Biochemist: The surface this nanobody covers on its target, the putative septation protein SpoVG from Bacillota, consists mainly of an N-terminal strand and a neighbouring helix.

The target sequence is: MNITDVRIRKVETDNRMKAIASITLDDCFVIHDLRVIQGDEHLFVAMPSRKTSTGEFKDIAHPINHDTRKELEQFVIKAYEEAE

The starting binder is: EVQLVESGGGLVQPGGSLTLSCAASGFTISKAYMAWYRQAPGKKRELVAGIFSKDRTFYMDSVKGRFTISRDNAKNSVYLQMNSLRAEDTAVYYCATYVNVNLEKKGEVRLRLLWGQGTLVTVSS

Predicted starting complex, target first:
Amino acid sequence: MNITDVRIRKVETDNRMKAIASITLDDCFVIHDLRVIQGDEHLFVAMPSRKTSTGEFKDIAHPINHDTRKELEQFVIKAYEEAE
Amino acid sequence: EVQLVESGGGLVQPGGSLTLSCAASGFTISKAYMAWYRQAPGKKRELVAGIFSKDRTFYMDSVKGRFTISRDNAKNSVYLQMNSLRAEDTAVYYCATYVNVNLEKKGEVRLRLLWGQGTLVTVSS
């Protein structure tokens, strides 16, 4: 499964969320509402999630292996860094 | 026009080594993210290794310690050194980069993955 397209939009806020992103998989499937988050030491990418009836957040889409996680974060963060 | 041309594939015995080359044209690789992907028969194309403009690298776990990605900015080329090759490394190997595809809105960026025609690596006794 290849991430074939990344779209990013920077948000100007005082909080840790720096951008909202979408990714396209194999030119045929899109995941919206990924978020670029400023962590304590580095940026990371939060997957789209929903709030459950108990108030917890659960990802509605996420990578299930290390290599896919790395590829996804790298692509989205690269796009964030190129946005102005 | 951005183009990527892979070379160096071939037939090799298990335990052997090969060096793949990727010649880039239409852009300067020194500030680009460059990557190698591979596609085995009947499988989906997968990321193998990547190198950032500041030479930070990463590798798929199955090739870590055996493969090394590098670049030569003077030759505008990227390399994949493959050691201790195994049958499961048999695949067509693709060099890849991201190109910026302009959006109409300020503050937005779209990156699209581009790759070359590939070079075949066969690992067989």

How do they meet?

Structural biologist: Every structure and binding effect here is computed, not measured. Numbering is sequential along each chain, without an antibody scheme. Binder CDR3 residues 107 to 113 pair backbone to backbone with the target strand, from Lys10 to Thr4. Binder Tyr37, Leu47, Phe52 and Tyr98 meet the helix.

Biochemist: In the first candidate, binder Val109→Ala shortens a side chain resting against target Ile8, Ala79, Glu82 and Ala83. Where does it stand relative to the start?

Structural biologist: Ahead in predicted binding, so it becomes the current lead. Alanine keeps the backbone hydrogen bond to target Ile8 and packs against Ala83 alone. A smaller group may fit more easily between strand and helix.

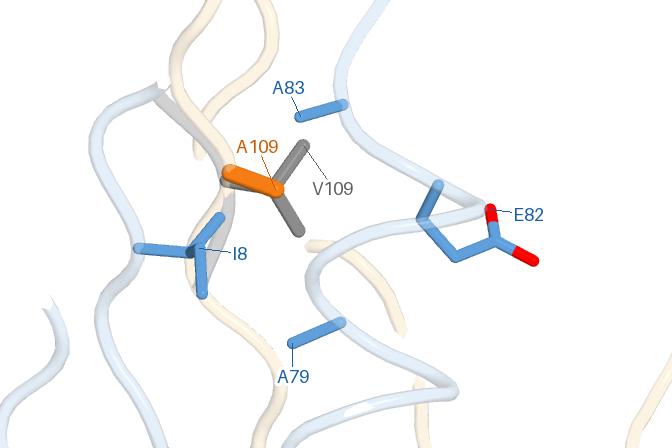
Val109→Ala, with the old side chain gray, the new one orange, and target Ile8, Ala79, Glu82 and Ala83 blue. The close-ups each come from a single predicted structure, whose polar contacts are dashed; a bond that most other predictions lack is treated as absent in the text.

Biochemist: Binder Tyr98 touches target Phe75, while Arg110 forms a salt bridge with target Asp5 and lies against Arg7. Does Tyr98→Gly + Arg110→Thr strengthen or weaken binding?

Structural biologist: Neither; predicted binding stays about the same, and the lead stands. Glycine hardly reaches Phe75 and threonine loses the salt bridge, while binder Leu113 gains contact with Phe75. Opposing effects could be cancelling.

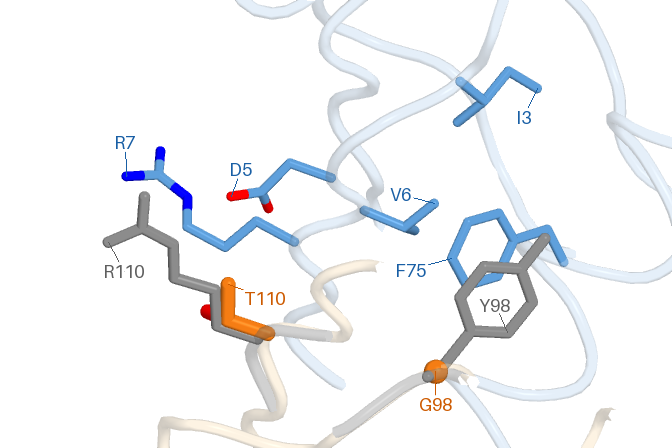
Tyr98→Gly + Arg110→Thr near target Asp5, Arg7 and Phe75.

Biochemist: Binder Glu108 lies against target Arg9. Should Glu108→Tyr go into affinity maturation?

Structural biologist: It is optional; modelled binding seems unaffected, so the lead is unchanged. Tyrosine also lies against Arg9, perhaps an even exchange, and binder Lys44 gains a salt bridge to target Asp26.

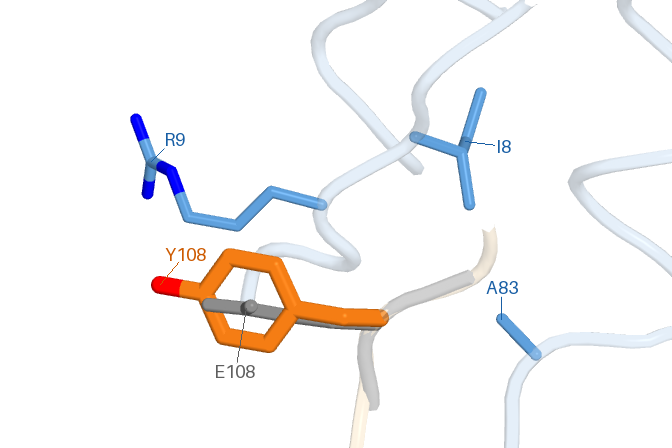
Glu108→Tyr beside target Ile8, Arg9 and Ala83.

Biochemist: Binder Tyr33 grazes target Lys78, Asn100 grazes target Glu82, and Phe58 has no steady partner. Does Tyr33→Val + Phe58→Leu + Asn100→Arg + Glu108→Tyr improve recognition?

Structural biologist: Yes, predicted recognition improves, and all four carry forward. Val33 packs against target Phe75 and Lys78, Leu58 reaches target Lys70, and Arg100 hydrogen-bonds to Glu82's backbone. Since Tyr108 alone is neutral, better coverage of the helix is the likelier explanation.

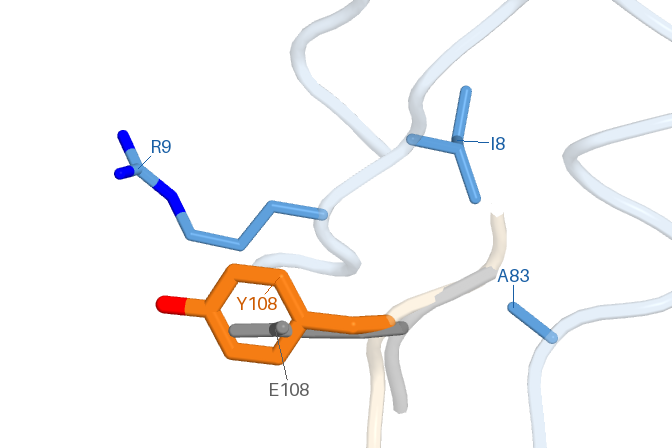
Glu108→Tyr, one of the four replacements, with target Ile8, Arg9 and Ala83.

Biochemist: Binder Lys31, Tyr98, Arg100 and Leu113 hydrogen-bond to target Lys78, Ile3, Glu82 and Thr4, respectively. Might Lys31→Ile + Tyr98→Met + Arg100→His + Leu113→Asn bind more poorly?

Structural biologist: Yes, much poorer binding is expected, and none is kept. Only the backbone bond to Thr4 survives among those four. Losing the others, or making position 113 polar, could be responsible.

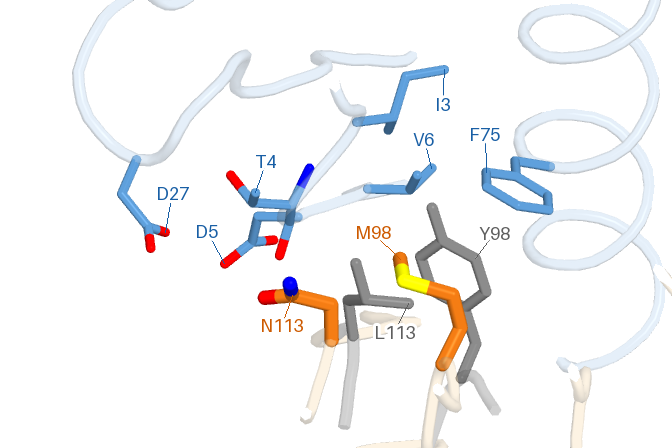
Tyr98→Met + Leu113→Asn near target Ile3, Thr4 and Phe75.

Biochemist: Binder Ala109 touches target Glu82 and Ala83, and Arg110 pairs with target Asp5. Where does Ala109→Gly + Arg110→Lys stand against the current lead?

Structural biologist: Behind it in the predictions, so it is dropped. Lysine preserves the salt bridge, but binder Arg112 loses its own to Asp5. Glycine gives up the side-chain packing and may loosen the paired strand.

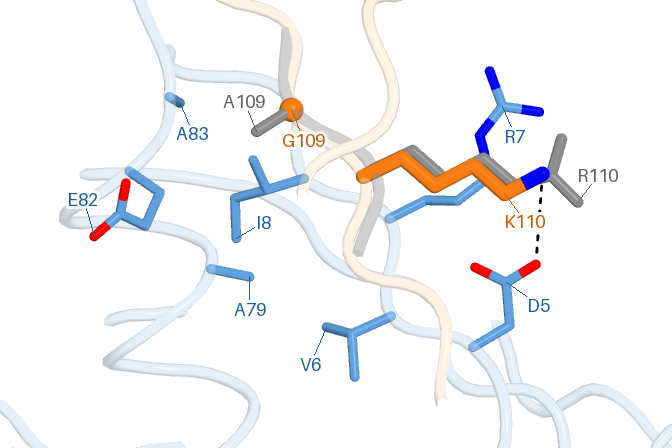
Ala109→Gly + Arg110→Lys with target Asp5, Arg7, Glu82 and Ala83.

Biochemist: Binder Lys31 hydrogen-bonds to target Lys78, and Leu111 nestles against target Lys78, Ala79 and Glu82. Does Lys31→His + Leu111→Lys strengthen or weaken binding?

Structural biologist: It is predicted to weaken it, so the lead stays. Histidine loses the hydrogen bond, and Lys111 trades packing for a salt bridge to Glu82. That charge pair may be poor compensation for leucine's hydrophobic fit.

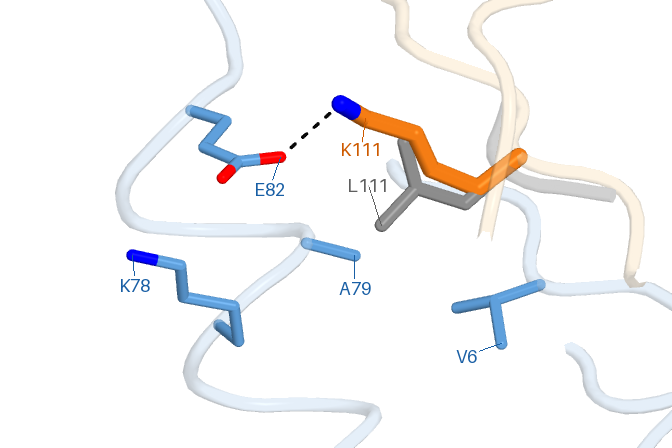
Leu111→Lys among target Val6, Lys78, Ala79 and Glu82.

Biochemist: Binder Phe52 rests on target Gln74 and Phe75, and Ala109 on target Glu82 and Ala83. Should Phe52→Tyr + Ala109→Trp go forward?

Structural biologist: No; it seems to undermine predicted binding severely. The binder cannot be placed reliably, so its contacts are unknown. Tryptophan may overcrowd position 109, though the tyrosine could contribute.

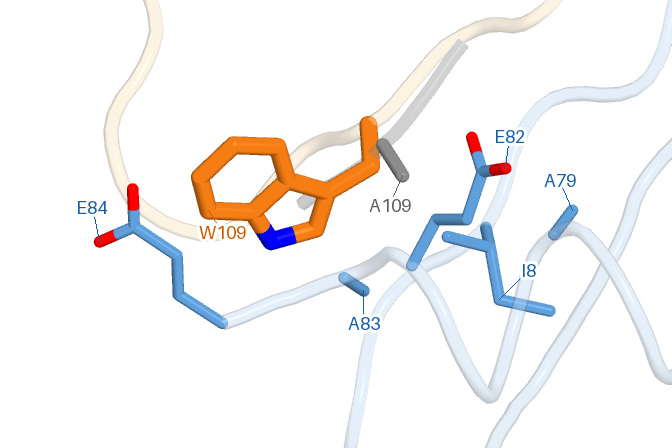
Ala109→Trp with target Ile8, Ala79, Glu82 and Ala83.

Biochemist: Binder Lys54 and Thr57, in CDR2, make no lasting target contact. Does Lys54→Glu + Thr57→Ile improve recognition?

Structural biologist: Yes, computed recognition improves, making this the current lead. Neither new residue engages the target, but binder Arg56 gains a salt bridge to target Glu81. The benefit may be indirect, through loop shape or charge.

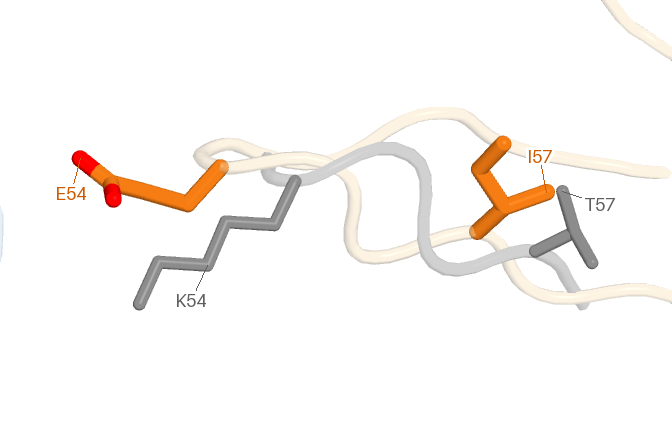
Lys54→Glu + Thr57→Ile, with no target residue close enough to draw.

Biochemist: Binder Asp55 also lacks a steady partner. Might Asp55→Thr bind more poorly?

Structural biologist: No; similar binding is expected, and the lead stays. Threonine likewise makes no stable contact, which probably explains it.

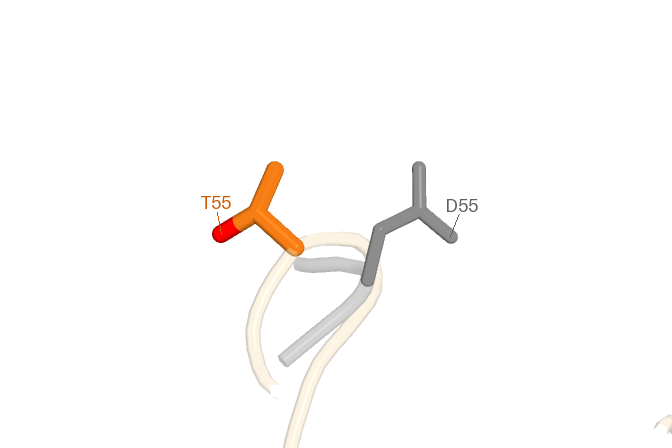
Asp55→Thr, with no target residue in drawing range.

Biochemist: Binder Glu104, in CDR3, has no steady target contact either. Where does Asp55→Thr + Glu104→Pro stand?

Structural biologist: Ahead in predicted binding, and both are kept. Neither contacts the target steadily, but binder Arg56 now touches target Gln74, and Arg112 pairs with target Asp27. With Thr55 neutral alone, proline may be helping by stiffening CDR3.

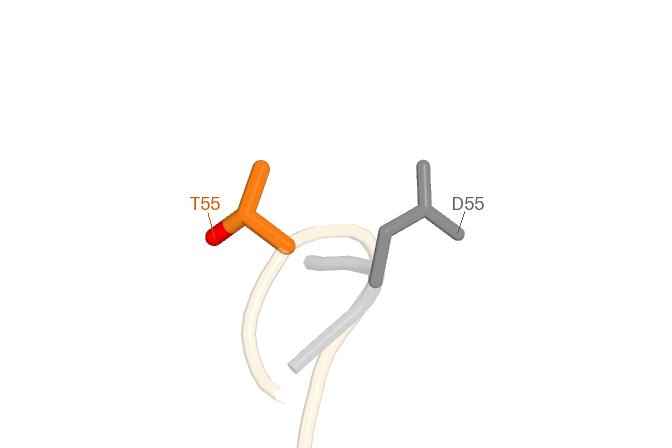
Asp55→Thr from this pair, with no target residue near enough to show.

Biochemist: Binder Arg110 pairs with target Asp5 but sits near the target's positive Arg7. Does Arg110→Thr alone strengthen or weaken binding?

Structural biologist: It is predicted to weaken it, so arginine stays. Threonine only brushes the strand, suggesting that the salt bridge and packing outweigh any repulsion.

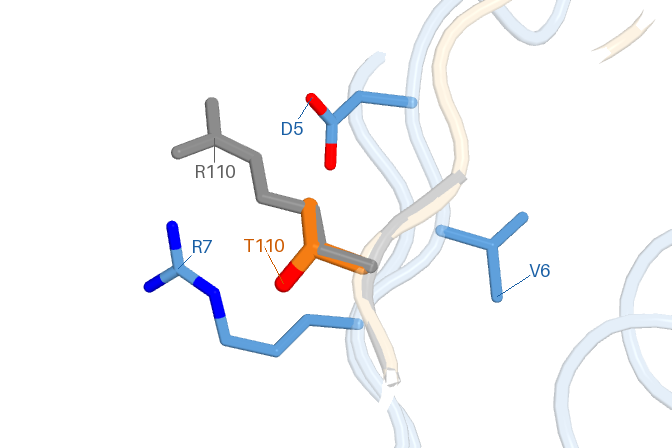
Arg110→Thr opposite target Asp5, Val6 and Arg7.

Biochemist: Along the target helix, binder Phe52 touches Gln74, Tyr98 touches Phe75 and Lys78, and Arg100 and Ala109 both meet Glu82. Should Phe52→Leu + Tyr98→Phe + Arg100→Gly + Ala109→Gly enter affinity maturation?

Structural biologist: No; modelled binding falls sharply. Leu52 and Phe98 still reach the helix, but both glycines lose touch with it, and binder Tyr37 loses its hydrogen bond to target Glu71. These glycines may cost both packing and rigidity.

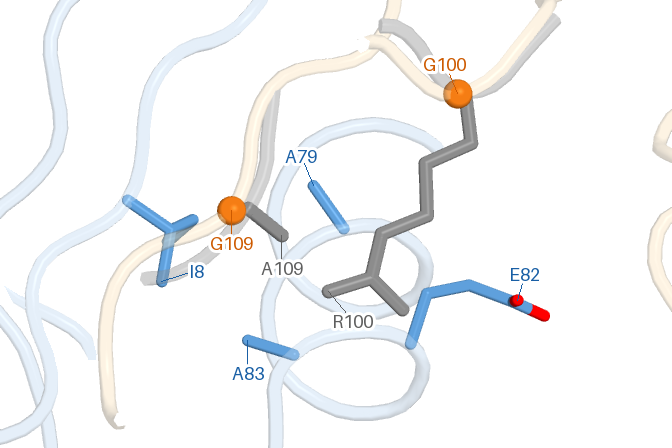
Arg100→Gly + Ala109→Gly near target Ile8, Glu82 and Ala83.

Biochemist: Binder Phe52, Tyr98 and Ala109 have those same helix contacts, and Tyr108 lies on target Arg9. Does Phe52→Trp + Tyr98→Leu + Tyr108→Glu + Ala109→Val improve recognition?

Structural biologist: No; predicted recognition is about unchanged, and the lead holds. Trp52 adds contact with target Phe75 and Glu108 pairs with target Arg7, perhaps offsetting valine's bulk and the loss of binder Tyr37's hydrogen bond.

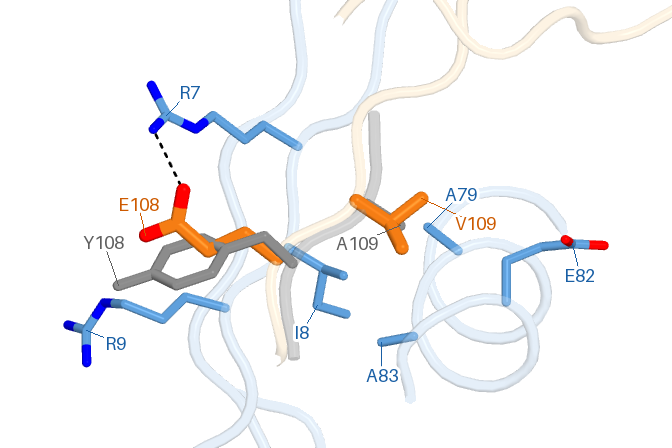
Tyr108→Glu + Ala109→Val with target Arg7, Arg9, Glu82 and Ala83.

Biochemist: Binder Arg100 hydrogen-bonds to target Glu82's backbone. Might Arg100→Lys bind more poorly?

Structural biologist: No; binding is expected to be similar, and arginine remains. Lysine makes the same bond and packs against Glu82, so either long, positive donor seems adequate.

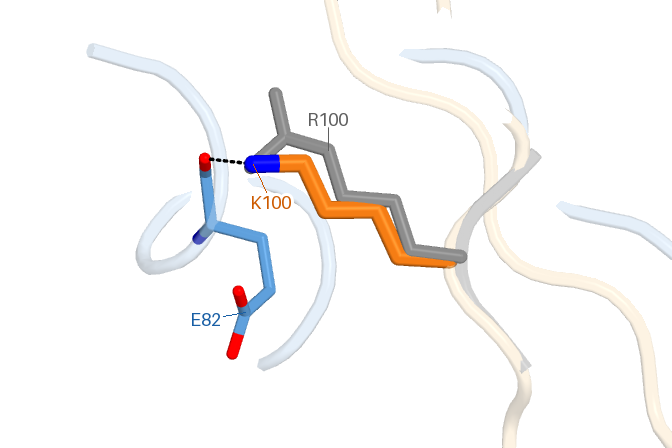
Arg100→Lys beside target Glu82.

Biochemist: Binder Tyr98 leans on target Phe75 and Lys78. Where does Tyr98→Gly alone stand?

Structural biologist: Ahead of the current lead in predicted binding, so it is adopted. Glycine makes no steady contact, but binder Val33 and Phe52 now reach Phe75, and Phe52 gains a backbone hydrogen bond to Lys78. Removing the ring may let them settle closer. In the earlier pairing, Arg110→Thr may mask this benefit.

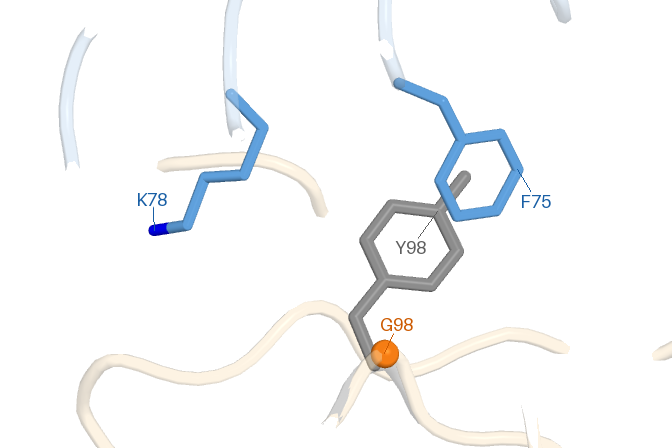
Tyr98→Gly beside target Phe75 and Lys78.

Biochemist: Binder Val33 touches target Phe75 and Lys78, and Arg110 still pairs with target Asp5. Does Val33→Ala + Arg110→Lys strengthen or weaken binding?

Structural biologist: Neither; predicted binding is about level, so the lead stays. Alanine loses Phe75, while lysine retains the salt bridge. This hints that glycine is the liability in Ala109→Gly + Arg110→Lys.

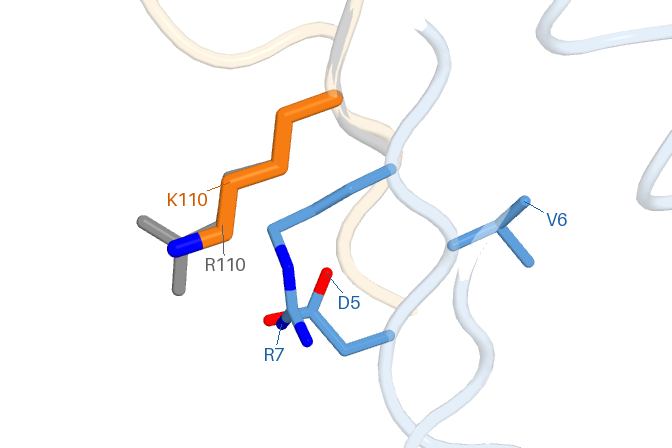
Arg110→Lys opposite target Asp5, Val6 and Arg7.

Biochemist: Which candidate is best overall?

Structural biologist: The one carrying Tyr33→Val + Lys54→Glu + Asp55→Thr + Thr57→Ile + Phe58→Leu + Tyr98→Gly + Asn100→Arg + Glu104→Pro + Glu108→Tyr + Val109→Ala. It is predicted to bind far better than the start, with a confidently modelled interface.

Its sequence is: EVQLVESGGGLVQPGGSLTLSCAASGFTISKAVMAWYRQAPGKKRELVAGIFSETRILYMDSVKGRFTISRDNAKNSVYLQMNSLRAEDTAVYYCATGVRVNLPKKGYARLRLLWGQGTLVTVSS

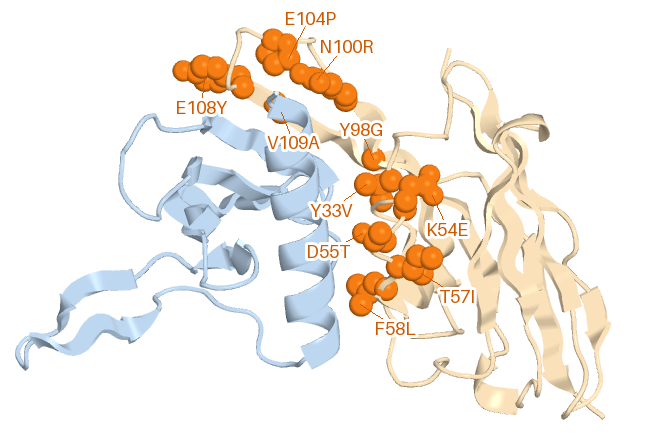
The final complex, with the target pale blue, the binder pale orange and side chains differing from the start as orange spheres.

Biochemist: What does this target want from a binder?

Structural biologist: The predictions favor a CDR3 that pairs with the target strand through the backbone at binder positions 107, 109, 111 and 113. They favor alanine at 109, leucines at 111 and 113, and positive side chains at 110 and 112 facing target Asp5 and, for 112, Asp27.

Against the helix, they favor hydrophobic binder residues at 33, 52 and 58, room at 98, and arginine or lysine at 100 for target Glu82. Loop replacements outside the interface may help binder Arg56 reach target Glu81.

They disfavor losing the salt bridge at 110. Glycine or tryptophan at 109 and polar residues at 111 or 113 also look worth avoiding, though that evidence comes only from combined replacements.